# Designing a minibinder for DinB

How can a small helical protein grip a surface that mixes polar and greasy chemistry? This site on the damage-inducible protein DinB from Chloroflexota offers clustered histidines, a charged arginine loop, and aromatic and aliphatic side chains. A binder must satisfy the polar groups while covering the nonpolar ones without crowding them.

Target sequence: MTMQSHYQTLFAYHWHTTQRLLALVEKVAETAVLPTCHQTLSHLLSTDYSYRTALETGQQPAHLAADQFPTLNNLKTGFLEEQSKWSTLLASLNDDDIAGSADLTTLRGHTISFPRWRILQQVLLHGMQHHAELAQLLTEQGHSPGDLDFIFFQG

Starting binder, 83 residues: MVELLLDMADTLQDAVDGGAFRGSRREKRRLRRRIQEAREMIESGADSEEVIELLESIHEEVAAVDDDFWWRAAFNVVLKKVQ

Predicted complex (target, then binder):
């Protein structure tokens, strides 16, 4: 198994789980928890966007604001677009690229450097944290997503 | 030194005012006041170690309510330069 295929599988899980949770959030759209769910999904989309853009361009992008995605359908479309763009990015990285360092420039002009695999891993772990937040909220509303364990994911 | 310390304060301000901030309005106002306190200390020539400790304390409070990687990385780069 290559590092490329390893991360392609983990990101497939990330997109699958994000869309599965978003579909359940639609079932609580008439409840008081919707604003929190929307904020969590908007944050996740914004961070996925920022990491991808930084890996592609070497620079931190301007913040992707939640008001650009006022509806759940806007978020659904946004995640599909990120899934597509991330798939292209991952396909462009061989094992040497993944092990090697990315030099990234922040909006304040500072250069930071991390191995690309640490950035990829950060995106996945960050996603899991917010997936767990959503899962807890949905379970409290009677719409548990059930088993989200990666080991059973068929991707 | 003053420019670096002000850069750290500006980084914290960006995080508090940024779209990833998940704290309350009251918490946002409190953190803004603490950042302003740090700026005033810097501009009045307060001891740099005392200012750095205050900025690090504010950093920990903001990190609890804003998990964004970018501002924390920018802050840490400058922190290494002043230590």
């Amino acid at each position: 198994m290559t590092m490329q295929s390893h991360y392609q599988t983990l990101f497939a899980y990330h997109w699958h789980t994000t869309q599965r949770l978003l579909a359940l959030v639609e079932k609580v759209a008439e409840t008081a928890v919707l604003p929190t769910c929307h904020q969590t999904l908007s944050h996740l989309l914004s961070t996925d966007y920022s990491y991808r853009t930084a890996l592609e361009t070497g620079q931190q992008p301007a913040h992707l604001a939640a008001d650009q995605f006022p509806t759940l359908n806007n978020l659904k479309t946004g995640f599909l677009e990120e899934q597509s763009k991330w798939s292209t990015l991952l396909a462009s990285l061989n094992d040497d690229d993944i092990a090697g360092s990315a030099d990234l420039t922040t909006l304040r002009g500072h250069t930071i450097s991390f191995p690309r695999w640490r950035i990829l891993q950060q995106v996945l772990l960050h996603g899991m944290q917010h997936h767990a937040e959503l899962a807890q909220l949905l379970t409290e509303q009677g719409h548990s997503p059930g088993d989200l364990d990666f080991i059973f994911f068929q991707g | 030194m003053v420019e670096l310390l002000l850069d750290m304060a500006d980084t914290l301000q960006d995080a508090v005012d940024g779209g990833a901030f998940r704290g309350s309005r009251r918490e946002k106002r409190r953190l803004r006041r603490r950042i302003q306190e740090a700026r005033e200390m810097i501009e009045s020539g307060a001891d740099s170690e005392e200012v750095i400790e205050l900025l690090e304390s504010i950093h920990e409070e903001v990190a609890a309510v804003d998990d964004d990687f970018w501002w924390r990385a920018a802050f840490n780069v400058v922190l290494k330069k002043v230590q």

All structures and binding effects here come from computation, and only experiments could confirm them. Each design makes two replacements in the binder and is compared with the current lead, initially the starting sequence. Because replacements come in pairs, their individual effects remain uncertain.

## Design 1: What do G19V and A74I do?

Prediction: Affinity decreases, so the starting binder stays. In the binder's loop, V19 only grazes target S46 and L64, much as glycine grazed H63. On helix 4, I74 keeps alanine's contact with target T106 and reaches R108, which loses its hydrogen bond to binder T11. The added bulk may disturb this polar edge.

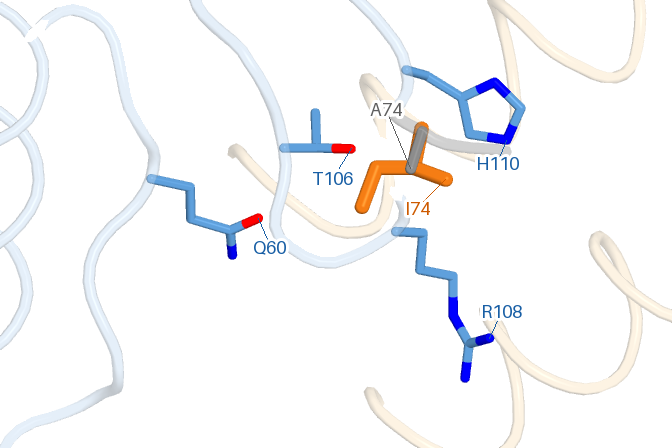
A74I beside target T106, R108 and H110, with the old side chain gray, the new one orange and target residues blue. These views use one predicted model apiece and draw its polar contacts as dashes; only those that persist from model to model count as bonds in the text.

## Design 2: How do W71N and V77E fare?

Prediction: Affinity increases, and both helix 4 replacements enter the current lead. Neither tryptophan nor asparagine at 71 makes a steady contact. E77 rests against target I112, which valine only brushed, and binder A73 gains target F114. The helix may sit better, although binder D7 loses its salt bridge to target R108.

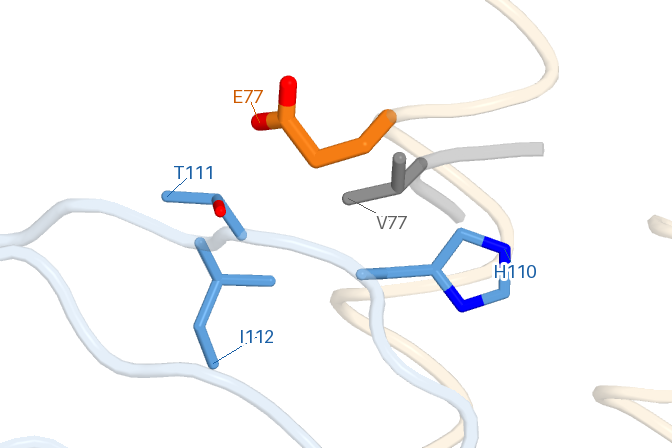
V77E with target H110, T111 and I112.

## Design 3: What follows from W70F and A73M?

Prediction: Affinity decreases sharply, and the pair is dropped. On helix 4, F70 keeps tryptophan's partners and adds target Y51. M73 touches target I112 and F114 as alanine did, but binder F69 loses I112. Methionine may be too large for this space.

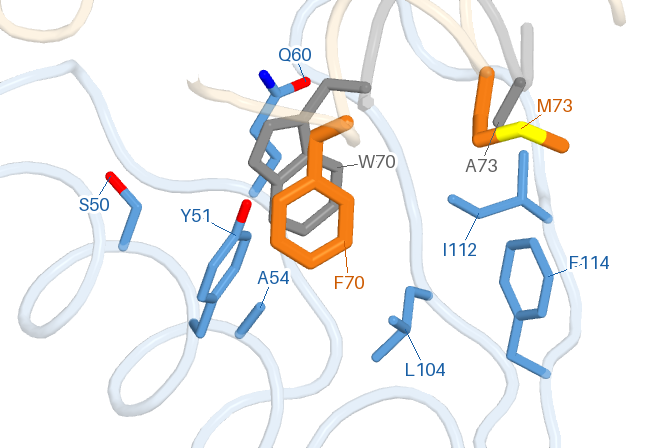
W70F and A73M among target Y51, Q60, I112 and F114.

## Design 4: What about F69P with W70F?

Prediction: Affinity is about unchanged, so the current lead stays. On helix 4, P69 keeps target Y51 and adds S50 but gives up I112 and F114. F70 now reaches target F114, perhaps standing in for the missing ring.

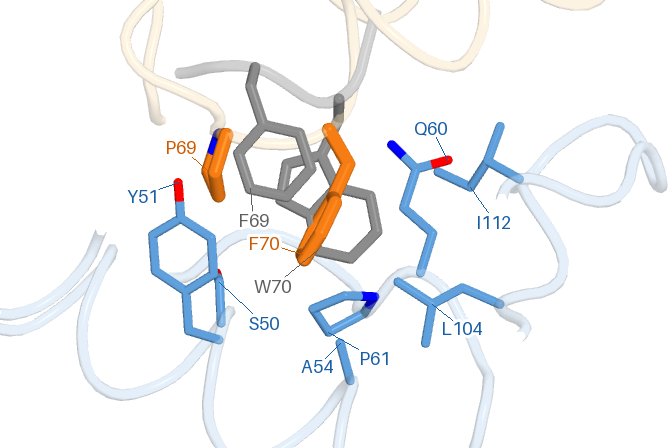
F69P and W70F near target S50, Y51, Q60 and I112.

## Design 5: How do D10E and E77K affect binding?

Prediction: Affinity decreases, and neither is kept. On helix 1, E10 still touches target R108 but lacks aspartate's salt bridge, suggesting that reach matters as well as charge. On helix 4, K77 leaves target I112 and hydrogen-bonds to the T111 backbone.

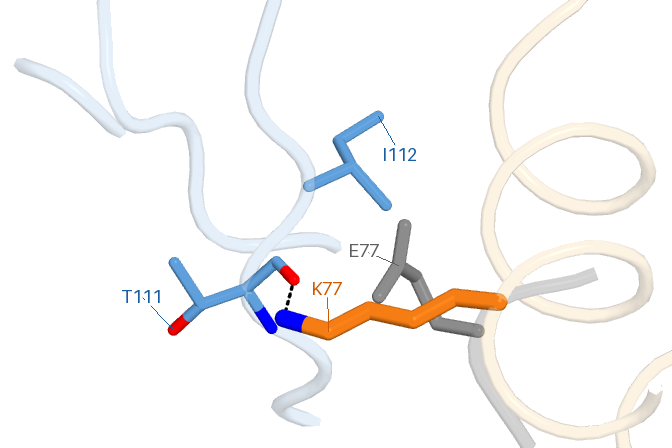
E77K beside target T111 and I112.

## Design 6: What happens with F69I and V78Q?

Prediction: The pair decreases affinity and is discarded. On helix 4, I69 retains target Y51 but loses I112 and F114. Q78 adds a hydrogen bond to valine's contact with target H110, apparently too little to offset the lost nonpolar cover.

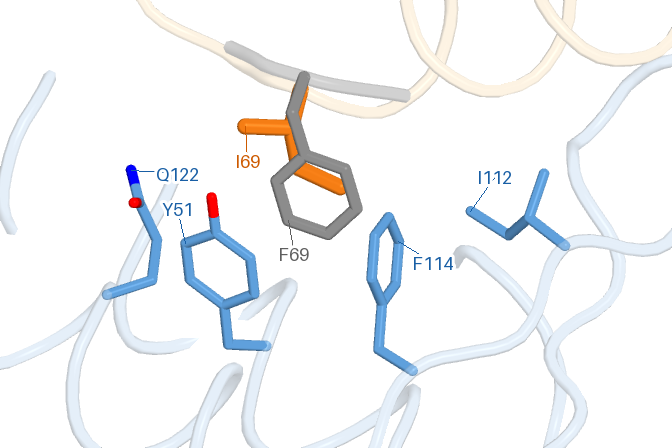
F69I with target Y51, I112 and F114.

## Design 7: How does the binder respond to D66M and A73L?

Prediction: A large decrease in affinity leaves the current lead in place. Loop position 66 has no steady contact before or after. L73 keeps alanine's partners, target I112 and F114, while binder F69 and W70 both lose I112. As with methionine, a larger residue at 73 seems to displace its neighbors.

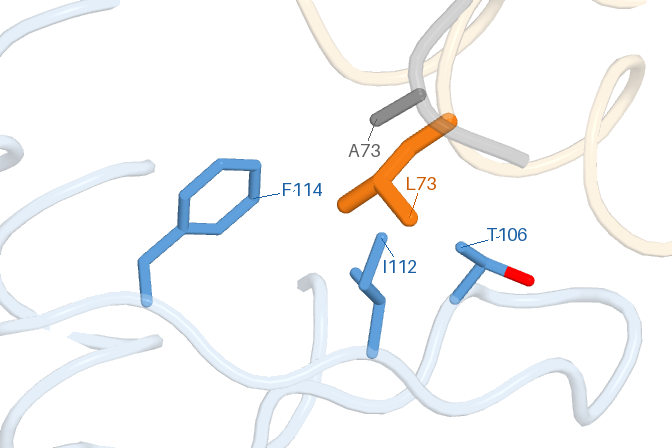
A73L against target I112 and F114.

## Design 8: What do the loop replacements G19S and D67T bring?

Prediction: Affinity decreases, and both are set aside. S19 hydrogen-bonds to target H63, which glycine only skimmed. D67 bonds to target H43, H126 and H130, whereas T67 loses H130 and holds H126 through its backbone. A carboxylate probably serves this histidine cluster better than one hydroxyl.

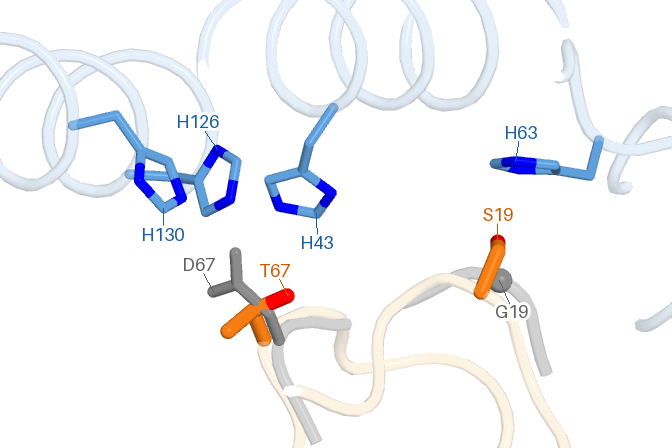
G19S and D67T with target H43, H63, H126 and H130.

## Design 9: Where do D14Y and E77H lead?

Prediction: They decrease affinity and are not retained. On helix 1, Y14 lies against target R108 but cannot make aspartate's salt bridge. H77 touches target I112 just as glutamate did, so the lost charge pair is the more visible explanation.

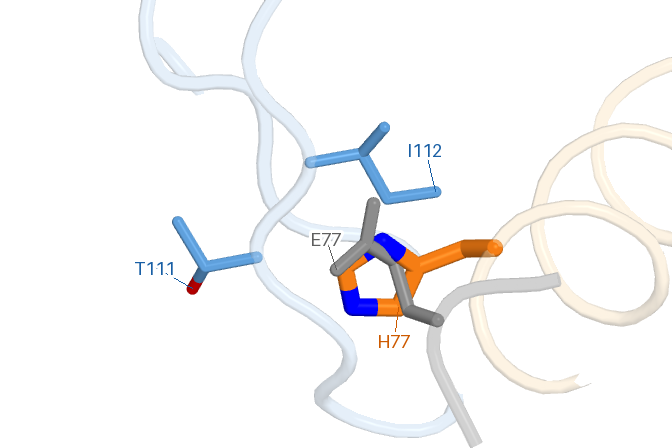
E77H next to target T111 and I112.

## Design 10: What is the effect of D14S and A74I?

Prediction: Affinity decreases steeply, and the current lead stands. S14 gives up the salt bridge to target R108, while position 74 moves from target H110 to Q60 and I112. The whole binder shifts, plausibly because it loses an anchor on helix 1 and gains bulk on helix 4.

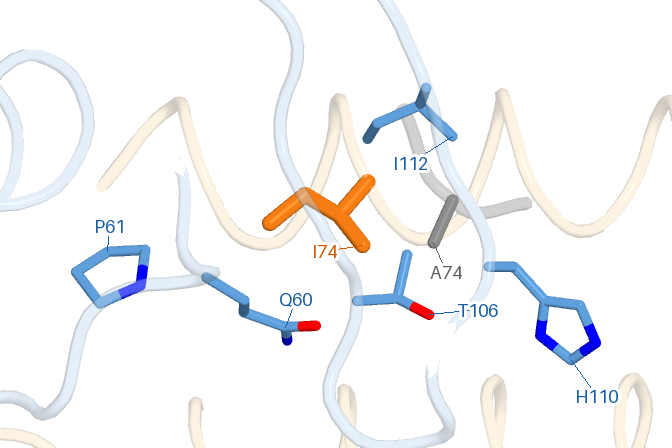
A74I among target Q60, H110 and I112.

## Design 11: How do D17E and W70L compare?

Prediction: Affinity increases, making this the current lead. Position 17, on helix 1, has no steady contact either way. L70 keeps target Q60 and gains Y51, releasing tryptophan's A54, L104 and I112. Binder D14 gains target L107, and binder F21 and R22 engage target H43 as D67 leaves it. The smaller side chain may let the binder settle differently.

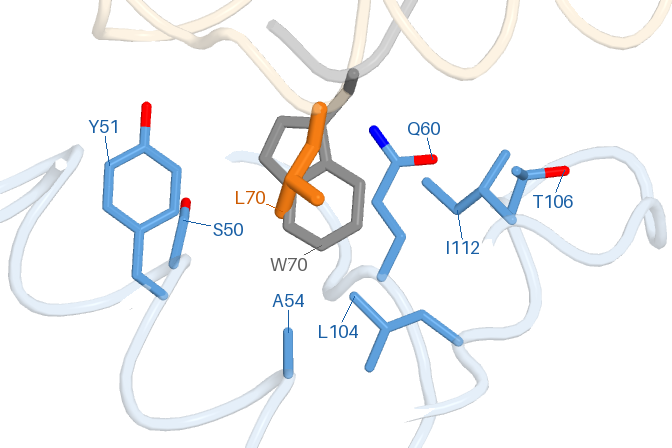
W70L with target Y51, A54, Q60, L104 and I112.

## Design 12: What comes of F69I and A74N?

Prediction: Affinity decreases greatly, so neither carries forward. F69 now spans target Y51, F114, I119 and Q122, but I69 keeps only Y51. N74 hydrogen-bonds to alanine's partner, target T106, and touches R108 and H110. These additions apparently cannot replace the ring's packing.

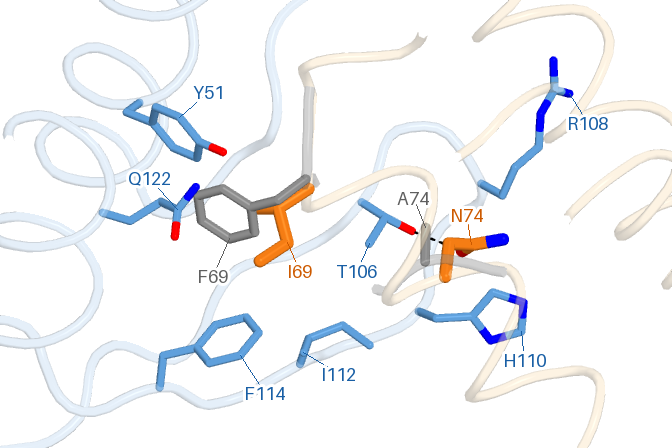
F69I and A74N near target Y51, T106, F114 and Q122.

## Design 13: What do G19V and E77V change?

Prediction: An increase in affinity makes this the current lead. V19 preserves glycine's backbone bond to target L64, adds one to H43, and nestles against S42, S46, L64, A65 and A66. V77 covers target H110 as well as I112. G19V makes far fewer contacts in design 1, so its fit appears to depend on the surrounding sequence.

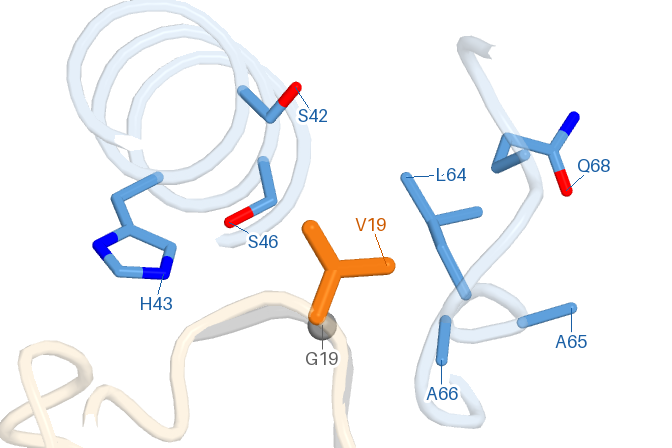
G19V amid target S42, H43, S46, L64, A65 and A66.

## Design 14: How do V19G and N71F perform?

Prediction: Affinity holds roughly steady, and the current lead is kept. G19 retains only the backbone bond to target L64, and F71 loses the hydrogen bond asparagine now makes to target Q60. New backbone bonds from binder A20 and R22 to target H43 and Q39, respectively, may compensate.

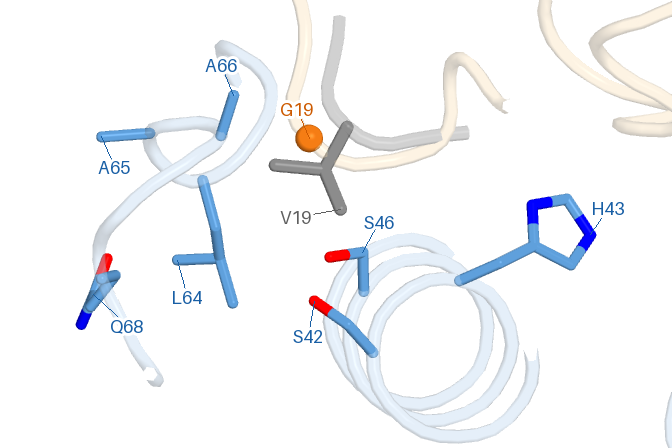
V19G beside target S42, H43, S46 and L64.

## Design 15: What results from F21M and V78A?

Prediction: Affinity decreases markedly, and the pair is rejected. Loop position 21 hardly meets the target as either residue. A78 loses most of valine's contact with target H110, and binder D68 loses its bond to target S50. These changes do not fully explain so large a drop.

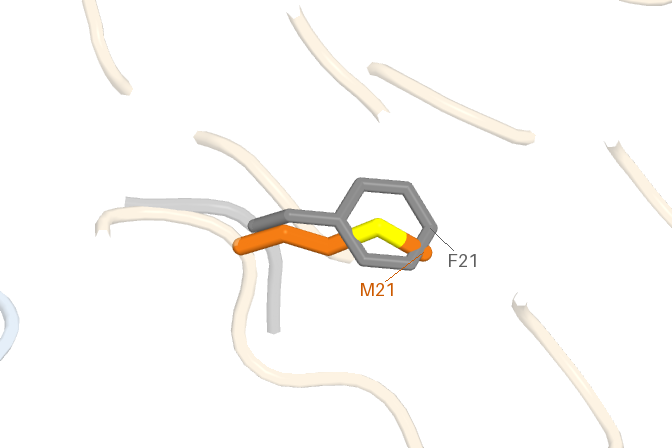
Close-up of F21M, with no target residue near enough to draw.

## Design 16: What happens with E17F and L70A?

Prediction: Affinity decreases sharply, and both are dropped. No reliable bound arrangement emerges, so new contacts cannot be read. E17 only skirts target H63 and L64, while L70 presses on Y51 and Q60. Removing that packing or adding an exposed ring could be responsible.

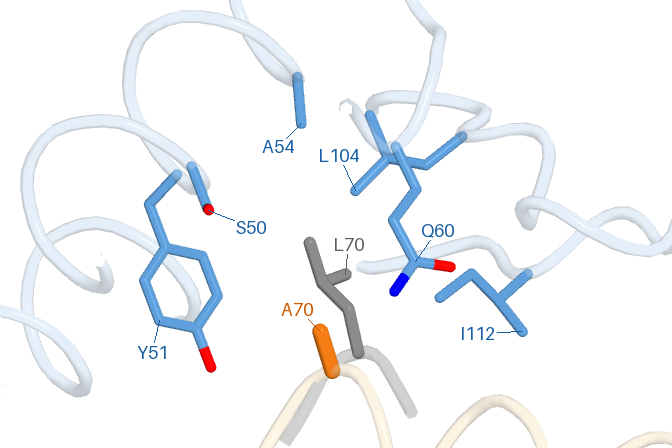
L70A with target Y51 and Q60.

## Design 17: How do D67T and V78A fare?

Prediction: Affinity shows a large decrease, and the current lead remains. T67 bonds to target H43 and H126 but loses aspartate's bonds to H130 and the Y51 ring's side of the site. A78 again pulls away from target H110. Either loss could contribute.

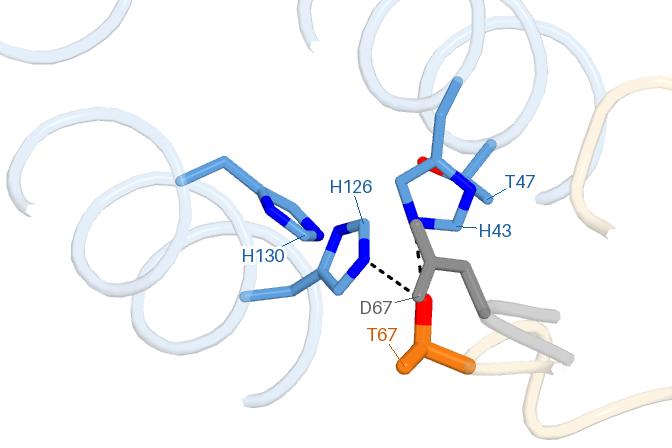
D67T among target H43, H126 and H130.

## What this target wants

Design 13 is the best overall, with a confidently modelled interface and predicted affinity far above the start. It carries D17E, G19V, W70L and W71N, with position 77 back at valine.

Final binder: MVELLLDMADTLQDAVEGVAFRGSRREKRRLRRRIQEAREMIESGADSEEVIELLESIHEEVAAVDDDFLNRAAFNVVLKKVQ

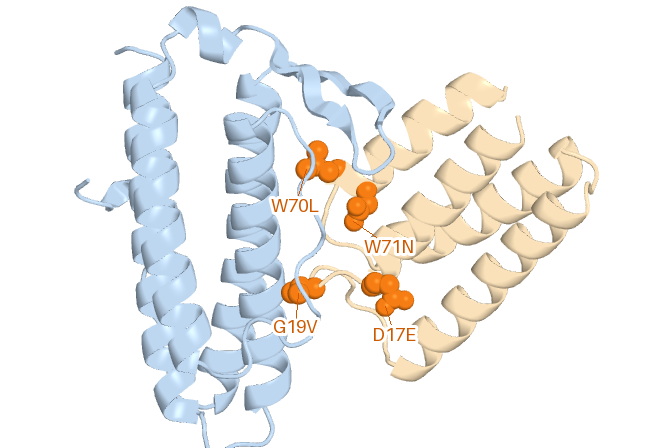
The final complex, with the target pale blue, the binder pale orange and side chains that differ from the start as orange spheres.

The predictions favor aspartates at binder positions 10 and 14 for target R108, and at 67 for the histidine cluster. Binder D68 and N71 supply hydrogen bonds to target S50 and Q60. Valine at binder position 19 fits the patch around target L64, although glycine is tolerated alongside N71F.

On helix 4, they favor phenylalanine at 69 against target Y51 and F114, leucine at 70, small alanines at 73 and 74, and valines at 77 and 78 over target H110. Proline at 69 is tolerated when paired with F70.

Within the limits of paired replacements, the predictions argue against enlarging 73 or 74, shrinking 70 or 78 to alanine, placing isoleucine at 69, and replacing the aspartates at 10, 14 or 67.